# Nanobody substitutions against UPF0235 protein GH141_03730

The target was the bacterial UPF0235 protein GH141_03730.

Target sequence: MRLIQVRVVTRASRRRVEELGRDCFKVRVHSAPERGLANAEVKELLARYFGIPRSSVSLIKGERSRNKAFALDIPQDSRKITAHKKED

Starting nanobody, numbered sequentially along its chain: EVQLVESGGGLVQPGGSLRLSCAASDYTIRFILMGWYRQAPGKGREFVAAITDDGKTLYADSVKGRFTISRDNSKNTVYLQMNSLRAEDTAVYYCAAWAEDDGFRLYWGQGTQVTVSS

A model of the two together, with the target as the first chain:
Amino acid sequence: MRLIQVRVVTRASRRRVEELGRDCFKVRVHSAPERGLANAEVKELLARYFGIPRSSVSLIKGERSRNKAFALDIPQDSRKITAHKKED
Amino acid sequence: EVQLVESGGGLVQPGGSLRLSCAASDYTIRFILMGWYRQAPGKGREFVAAITDDGKTLYADSVKGRFTISRDNSKNTVYLQMNSLRAEDTAVYYCAAWAEDDGFRLYWGQGTQVTVSS
Repeated sequence: MRLIQVRVVTRASRRRVEELGRDCFKVRVHSAPERGLANAEVKELLARYFGIPRSSVSLIKGERSRNKAFALDIPQDSRKITAHKKED
Repeated sequence: EVQLVESGGGLVQPGGSLRLSCAASDYTIRFILMGWYRQAPGKGREFVAAITDDGKTLYADSVKGRFTISRDNSKNTVYLQMNSLRAEDTAVYYCAAWAEDDGFRLYWGQGTQVTVSS
């Protein structure tokens, strides 16, 4: 399990996941800031970025905040995982 | 300028217990999440446990049932009770905290050494 902090930018023209530091990410989504829509899109982008099922991405805190904490159900193995940026 | 100060580390035999504490020095910052990470020599830093300001707890699978996280919101303090310690728990344990405000800041403590050895 990895715990990450995410800053969400809503109503973005391009969707993107950007690593800002260890376990800190900026996620740009198309959705408006209305609750549920942006959170669902953020989960989708994080799942794709980490290569895990959407069900393995859980919102822990910050449902109504642009600063959110997510838990990722992925192994904490001995290797460092370097995430590659991909644009959709 | 928040400082997180860990204490309670030490040397303990396998099967023993330790209680870690971490206190934030600045009472004006509200932490929505506080937790513990650890780093063994030659390894990456890994998640151990976290607790939200409303009491939701998260544990790494490797520590479930042995470690218990708790917090005192009035003191901005988080605790880690570590029972049934094993050699593989040997690491530097770091306190981590996430602020409530719009700052995109993750605060780290200096670390406290935990050594489990016969």

All structures and binding effects described here were computed, and none was measured experimentally.

## Asp101→Gln + Asp102→Asn + Arg105→Lys

These three CDR3 substitutions left predicted binding about the same as for the starting design. Binder Asp102 had formed a salt bridge with target Arg66 and a backbone hydrogen bond to target Arg7. Asn102 kept neither, suggesting that both were dispensable. Binder positions 101 and 105 remained peripheral.

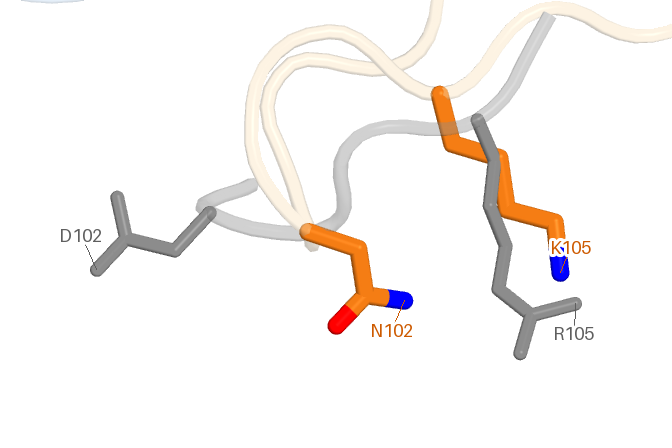
Asp102→Asn and Arg105→Lys, with old side chains gray and new ones orange; target residues, blue in the close-ups, are too distant to appear here. Dashes in these pictures mark polar contacts in a single prediction; the discussion ignores those that don't recur across predictions.

## Leu58→Val + Trp98→Glu + Arg105→Gln

This combination was predicted to bind far worse, and no reliable complex emerged. Binder Leu58 in CDR2 had rested against target Ile60, while binder Trp98 in CDR3 had covered target Leu3 and Gln5 and hydrogen-bonded to the latter. Exchanging that large ring for a carboxylate was a plausible, though not isolated, cause.

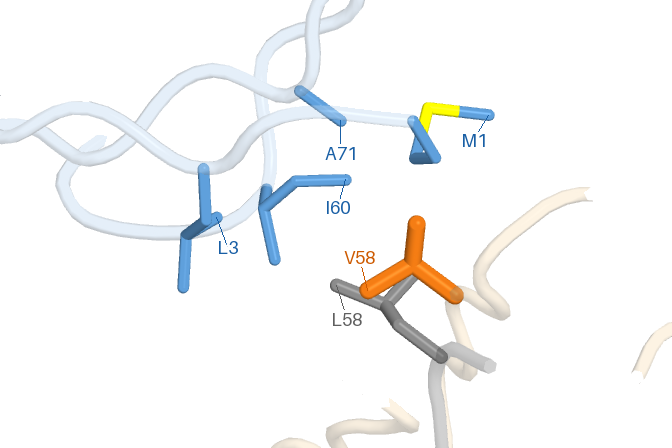
Leu58→Val with target Met1, Leu3, Ile60 and Ala71.

## Asp102→Tyr + Gly103→Asn

The predicted effect of this CDR3 pair was neutral. Binder Tyr102 only grazed target Arg7 and Arg66, and Asn103 lost the glycine's faint contacts with target Gln5 and Asn67. The salt bridge again appeared unnecessary.

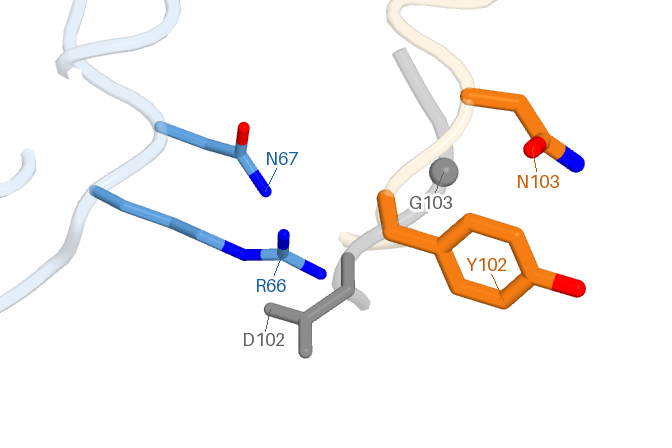
Asp102→Tyr and Gly103→Asn with target Arg66 and Asn67.

## Asp53→Asn + Lys56→Trp + Gly103→Ser

Together, these substitutions were expected to reduce affinity sharply, and the binder could not be placed reliably. Asn53 removed a CDR2 charge that had paired with target Lys61, and Trp56 added bulk where the lysine had brushed target Leu59 and Ile60. Their effects could not be separated from that of binder Ser103.

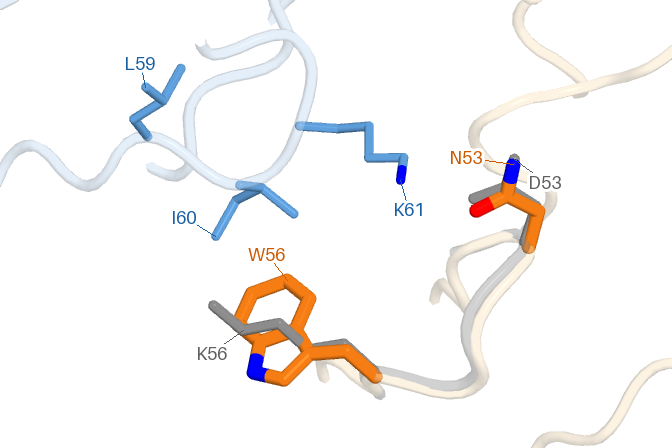
Lys56→Trp and Asp53→Asn, overlaid on the earlier pose, with target Leu59, Ile60 and Lys61.

## Ile32→Trp + Arg105→Lys

No clear change in affinity was predicted for this pair. In CDR1, Trp32 retained the isoleucine's contact with target Lys61 and also reached target Lys68 and Ala69, so there was room for a ring but no evident benefit. Binder Lys105, like the arginine, only skimmed target Gln5.

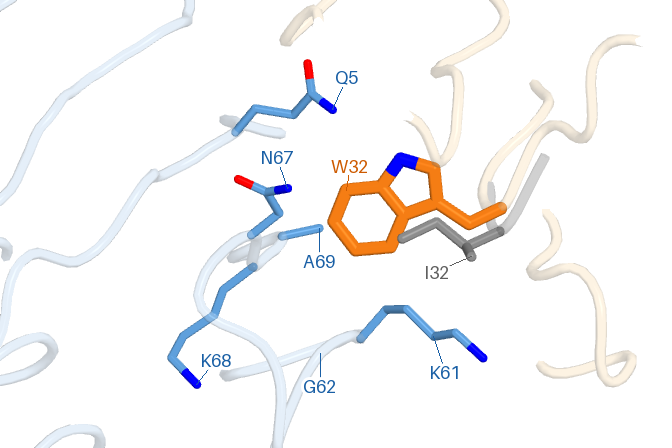
Ile32→Trp with target Gln5, Lys61, Gly62, Asn67, Lys68 and Ala69.

## Asp101→Phe + Asp102→Ser + Arg105→Thr

This CDR3 variant was predicted to bind about as well as the starting design. None of the new side chains held a lasting target contact, and binder Asp61 came near the like-charged target Asp73. The three substituted positions appeared to contribute little.

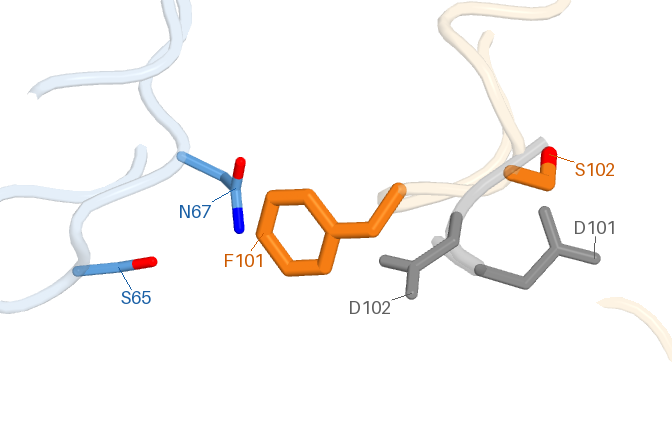
Asp102→Ser and Asp101→Phe with target Ser65 and Asn67.

## Leu33→Trp + Phe104→Asn + Leu106→His

The predicted effect of these substitutions was strongly negative, with no dependable binding geometry. Binder Leu33 in CDR1 had contacted target Leu3, and Phe104 in CDR3 had lain against target Gln5, Arg7, Leu20 and Cys24. Crowding at position 33 or loss of the aromatic surface could have been responsible; binder Leu106 had been marginal.

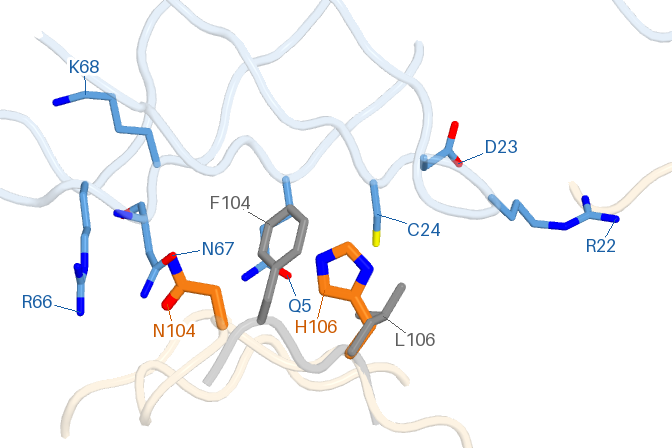
Phe104→Asn and Leu106→His, overlaid on the earlier pose, with nearby target residues including Gln5, Cys24 and Asn67.

## Asp53→Pro + Leu58→Ile + Gly103→Asp

Predicted binding was essentially unchanged by this combination. Binder Ile58 contacted target Met1 as well as Ile60, while Asp103 made no stable contact. Pro53 leaned against target Lys61, which lost its salt bridges to binder positions 53 and 54 and its contact with binder Ile32. A new bridge from binder Glu100, and backbone hydrogen bonds from binder Arg45 and Ala99 to target Arg22 and Gln5 respectively, may have compensated.

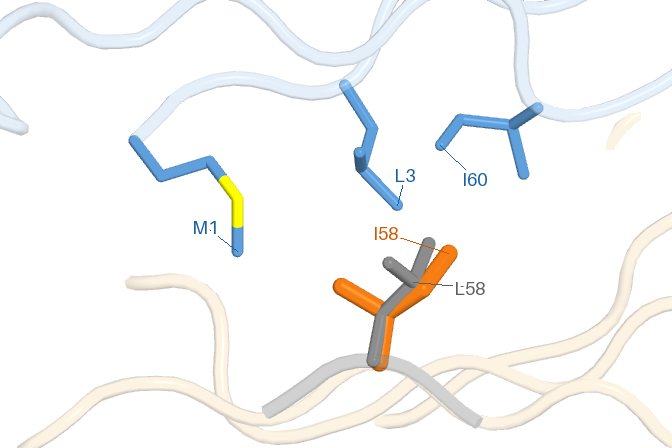
Leu58→Ile with target Met1, Leu3 and Ile60.

## Tyr59→Arg + Leu106→Asp

This pair was expected neither to enhance nor to reduce affinity. Binder Arg59 in CDR2 stayed at the fringe of target Met1, while Asp106 turned a faint contact with target Gln5 into a hydrogen bond. Binder Trp98 also reached target Ala69, but binder Asp61 approached target Asp73, possibly offsetting those gains.

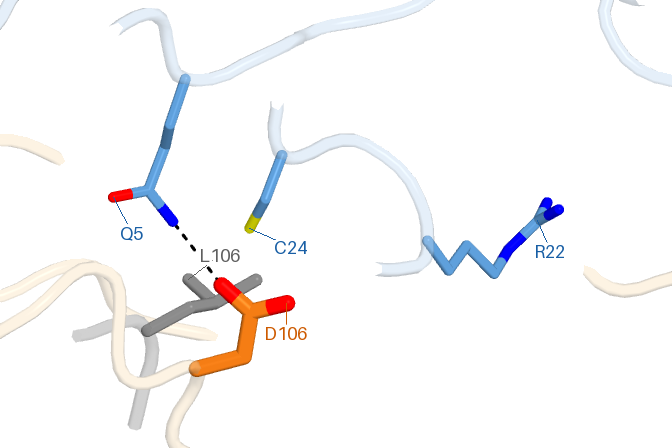
Leu106→Asp with target Gln5, Arg22 and Cys24.

## Leu33→Ala + Phe104→Lys + Leu106→Ala

This variant was predicted to bind much worse and yielded no trustworthy complex. Ala33 shortened the side chain that had met target Leu3, and Lys104 put a positive charge where the phenyl ring had adjoined target Arg7 and Leu20. Loss of nonpolar contact was a likely explanation.

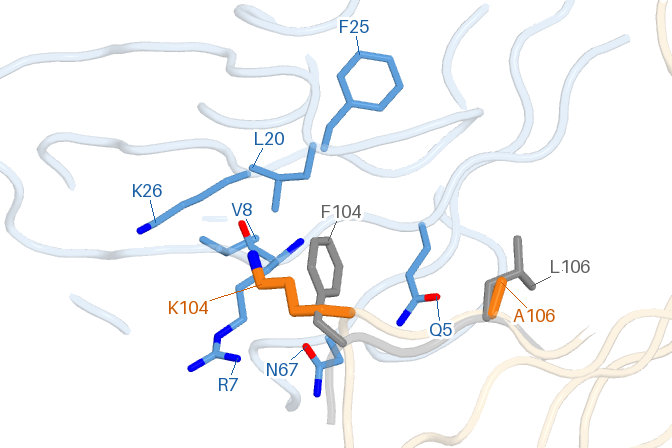
Phe104→Lys and Leu106→Ala, overlaid on the earlier pose, with nearby target residues including Gln5, Arg7 and Leu20.

## Ile32→Thr + Leu33→Phe + Leu58→Trp

A large loss of affinity was predicted for these substitutions, and the binder's placement became uncertain. The original aliphatic side chains had met target Lys61, Leu3 and Ile60, respectively. Rings at binder positions 33 and 58 may have been too bulky for that hydrophobic patch, although Thr32 could also have contributed.

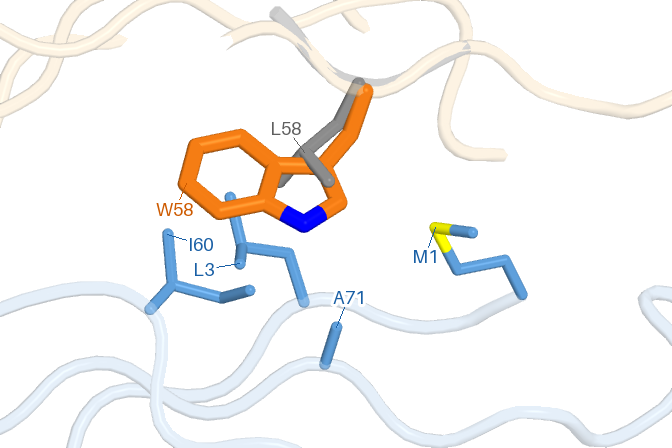
Leu58→Trp, overlaid on the earlier pose, with target Met1, Leu3, Ile60 and Ala71.

## Asp54→Asn + Trp98→Tyr + Phe104→Lys

For this set, the predicted effect was strongly negative, without a credible bound structure. Binder Asn54 could not keep the aspartate's salt bridge to target Lys61. Probably more important, both CDR3 rings flanking target Gln5 changed at once, one shrinking and the other giving way to a charge.

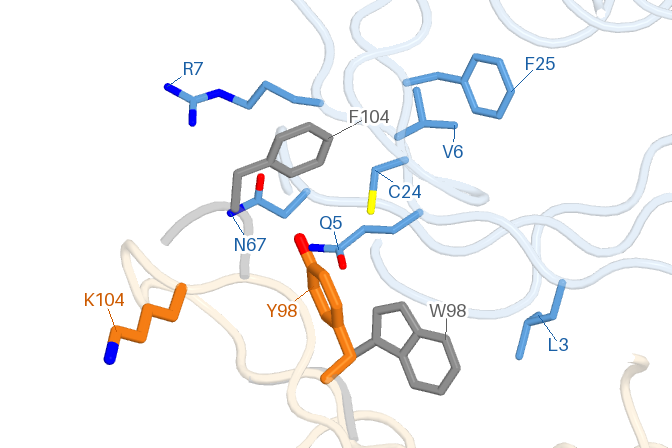
Phe104→Lys and Trp98→Tyr, overlaid on the earlier pose, with nearby target residues including Leu3, Gln5 and Arg7.

## Arg30→Ser + Asp54→Gln

These substitutions in CDR1 and CDR2 were expected to enhance affinity, and the variant became the best design so far. Neither new residue held a stable target contact. Target Lys61 lost its salt bridges to binder positions 53 and 54, and its contact with binder Ile32 faded.

Instead, binder Phe31 formed a backbone hydrogen bond to target Lys61, binder Leu33 met target Ile60, and binder Arg45 formed a backbone hydrogen bond to target Arg22. The gain therefore seemed indirect and could not be assigned to either substitution.

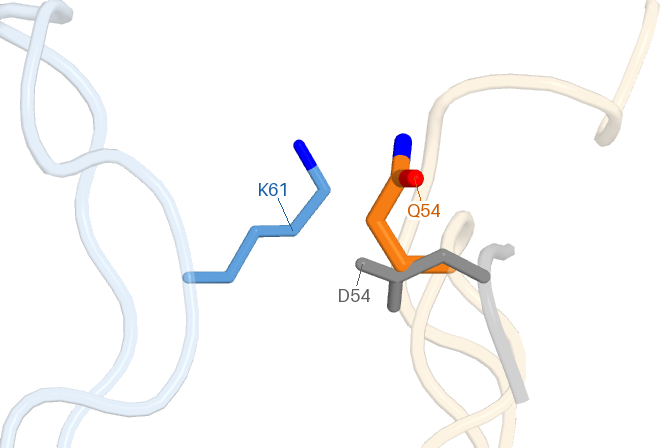
Asp54→Gln with target Lys61.

## Ile32→Pro + Leu58→Val + Phe104→Trp

Added to Ser30 and Gln54, these substitutions gave a variant predicted to bind better still, which became the best design so far. The binder shifted on the target. Phe104 had contacted target Gln5, Val6, Arg7 and Leu20, whereas Trp104 lay against target Lys61, Gly62, Asn67, Lys68 and Ala69 and made a backbone hydrogen bond to target Gln5. A broad indole suits such a surface of small residues and lysine methylene groups.

Binder Pro32 firmed up the contact with target Lys61, and Val58 kept the leucine's contacts with target Met1 and Ile60. Binder Thr52 also met target Lys61, binder Asp53 regained its salt bridge, and binder Lys56 hydrogen-bonded to the backbone of target Leu59. The new Phe31 and Leu33 contacts of the previous binder were lost. No variant isolated any one substitution's contribution.

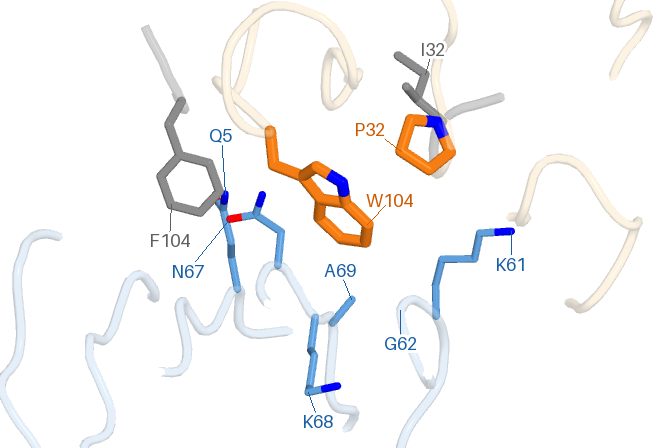
Phe104→Trp and Ile32→Pro with target Gln5, Lys61, Gly62, Asn67, Lys68 and Ala69.

## Asp101→Gly + Gly103→Ser

This CDR3 pair was predicted to bind worse than the best design so far. Binder Ser103 gained a hydrogen bond to target Arg7, and binder Asp102 a backbone hydrogen bond to target Asn67, which Gly101 grazed. However, binder Trp104 lost target Gly62, and binder Arg45 lost its bond to target Arg22. Moving the glycine may have unsettled the loop.

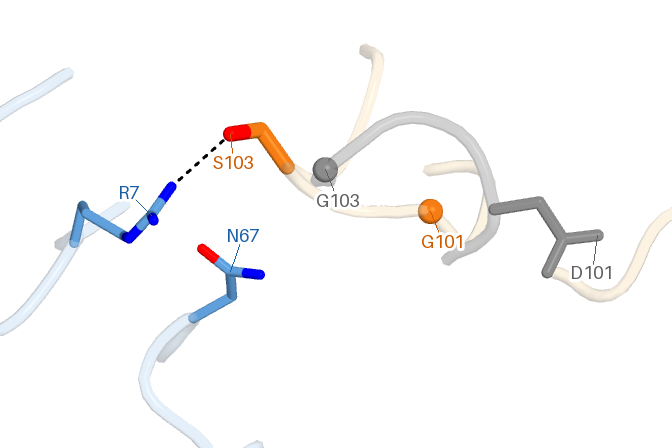
Gly103→Ser and Asp101→Gly with target Arg7 and Asn67.

## Gly103→Ser + Leu106→Gln

These two substitutions were expected to reduce affinity greatly. Binder Ser103 only brushed target Asn67, and position 106 lacked a stable contact before and after. Binder Trp98 and Asp102 even gained interactions with target Gln5 and Asn67, respectively, so the contacts did not explain the loss.

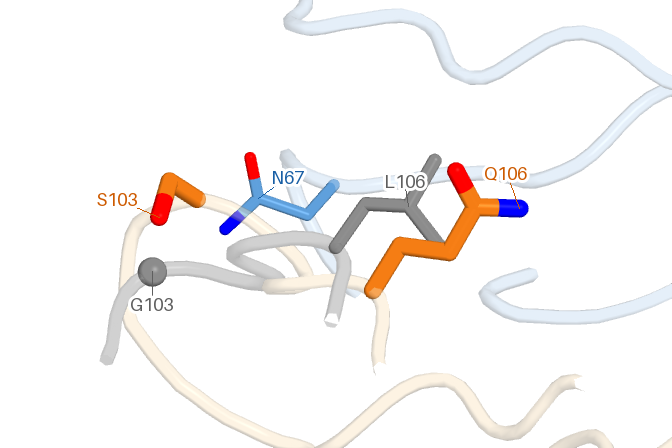
Gly103→Ser and Leu106→Gln with target Asn67.

## Pro32→Asp + Trp98→Leu

The predicted effect of this pair was strongly negative, and no reliable complex formed. Binder Pro32 had sat against target Lys61, and Trp98 against target Leu3. Although aspartate can pair with lysine and leucine is hydrophobic, they apparently could not replace the two rings together.

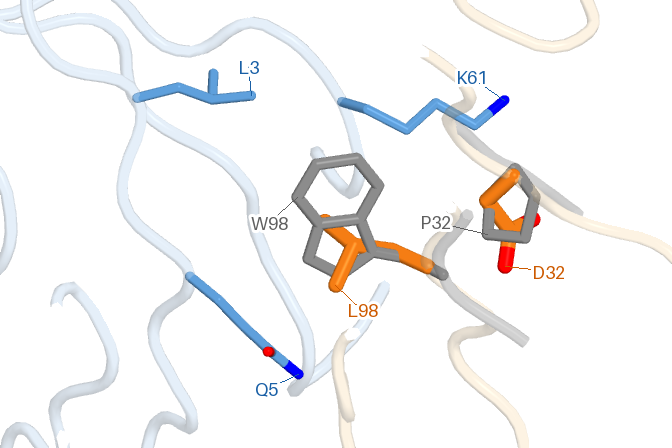
Trp98→Leu and Pro32→Asp, overlaid on the earlier pose, with target Leu3, Gln5 and Lys61.

## Final design and target preferences

The best design overall carried Arg30→Ser + Ile32→Pro + Asp54→Gln + Leu58→Val + Phe104→Trp. It was predicted to bind far better than the starting design, with moderate confidence in the modelled interface.

Final sequence: EVQLVESGGGLVQPGGSLRLSCAASDYTISFPLMGWYRQAPGKGREFVAAITDQGKTVYADSVKGRFTISRDNSKNTVYLQMNSLRAEDTAVYYCAAWAEDDGWRLYWGQGTQVTVSS

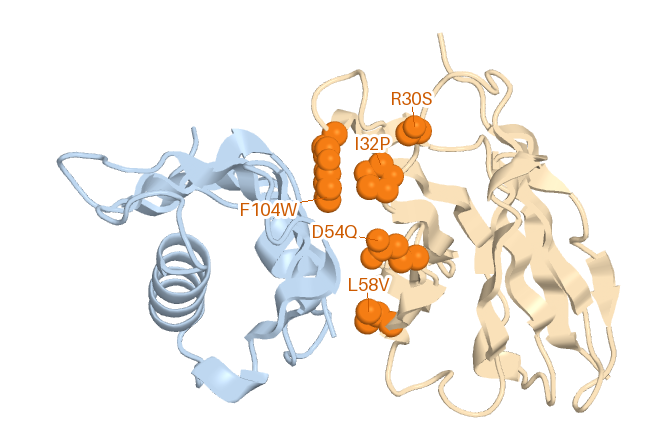
The final complex, with the target pale blue, the binder pale orange and the substituted side chains as orange spheres.

The predictions favored nonpolar coverage of the target's strands. Binder Phe47, Val58 and Trp98 together covered target Met1, Leu3 and Ile60, with aliphatic residues tolerated at position 58. Binder position 104 suited a large aromatic residue, with tryptophan spanning target Lys61, Gly62 and Asn67 to Ala69. Binder Pro32 and Thr52 flanked target Lys61 while Asp53 paired with its charge, although salt bridges were not consistently needed and the acid at binder position 54 was dispensable.

The predictions disfavored every variant that replaced binder Trp98 or Leu33, put asparagine or lysine at position 104, or put serine at position 103, though each such change came with others. Binder positions 101, 102 and 105 tolerated varied side chains in the starting design, and added peripheral hydrogen bonds did not reliably improve predicted affinity.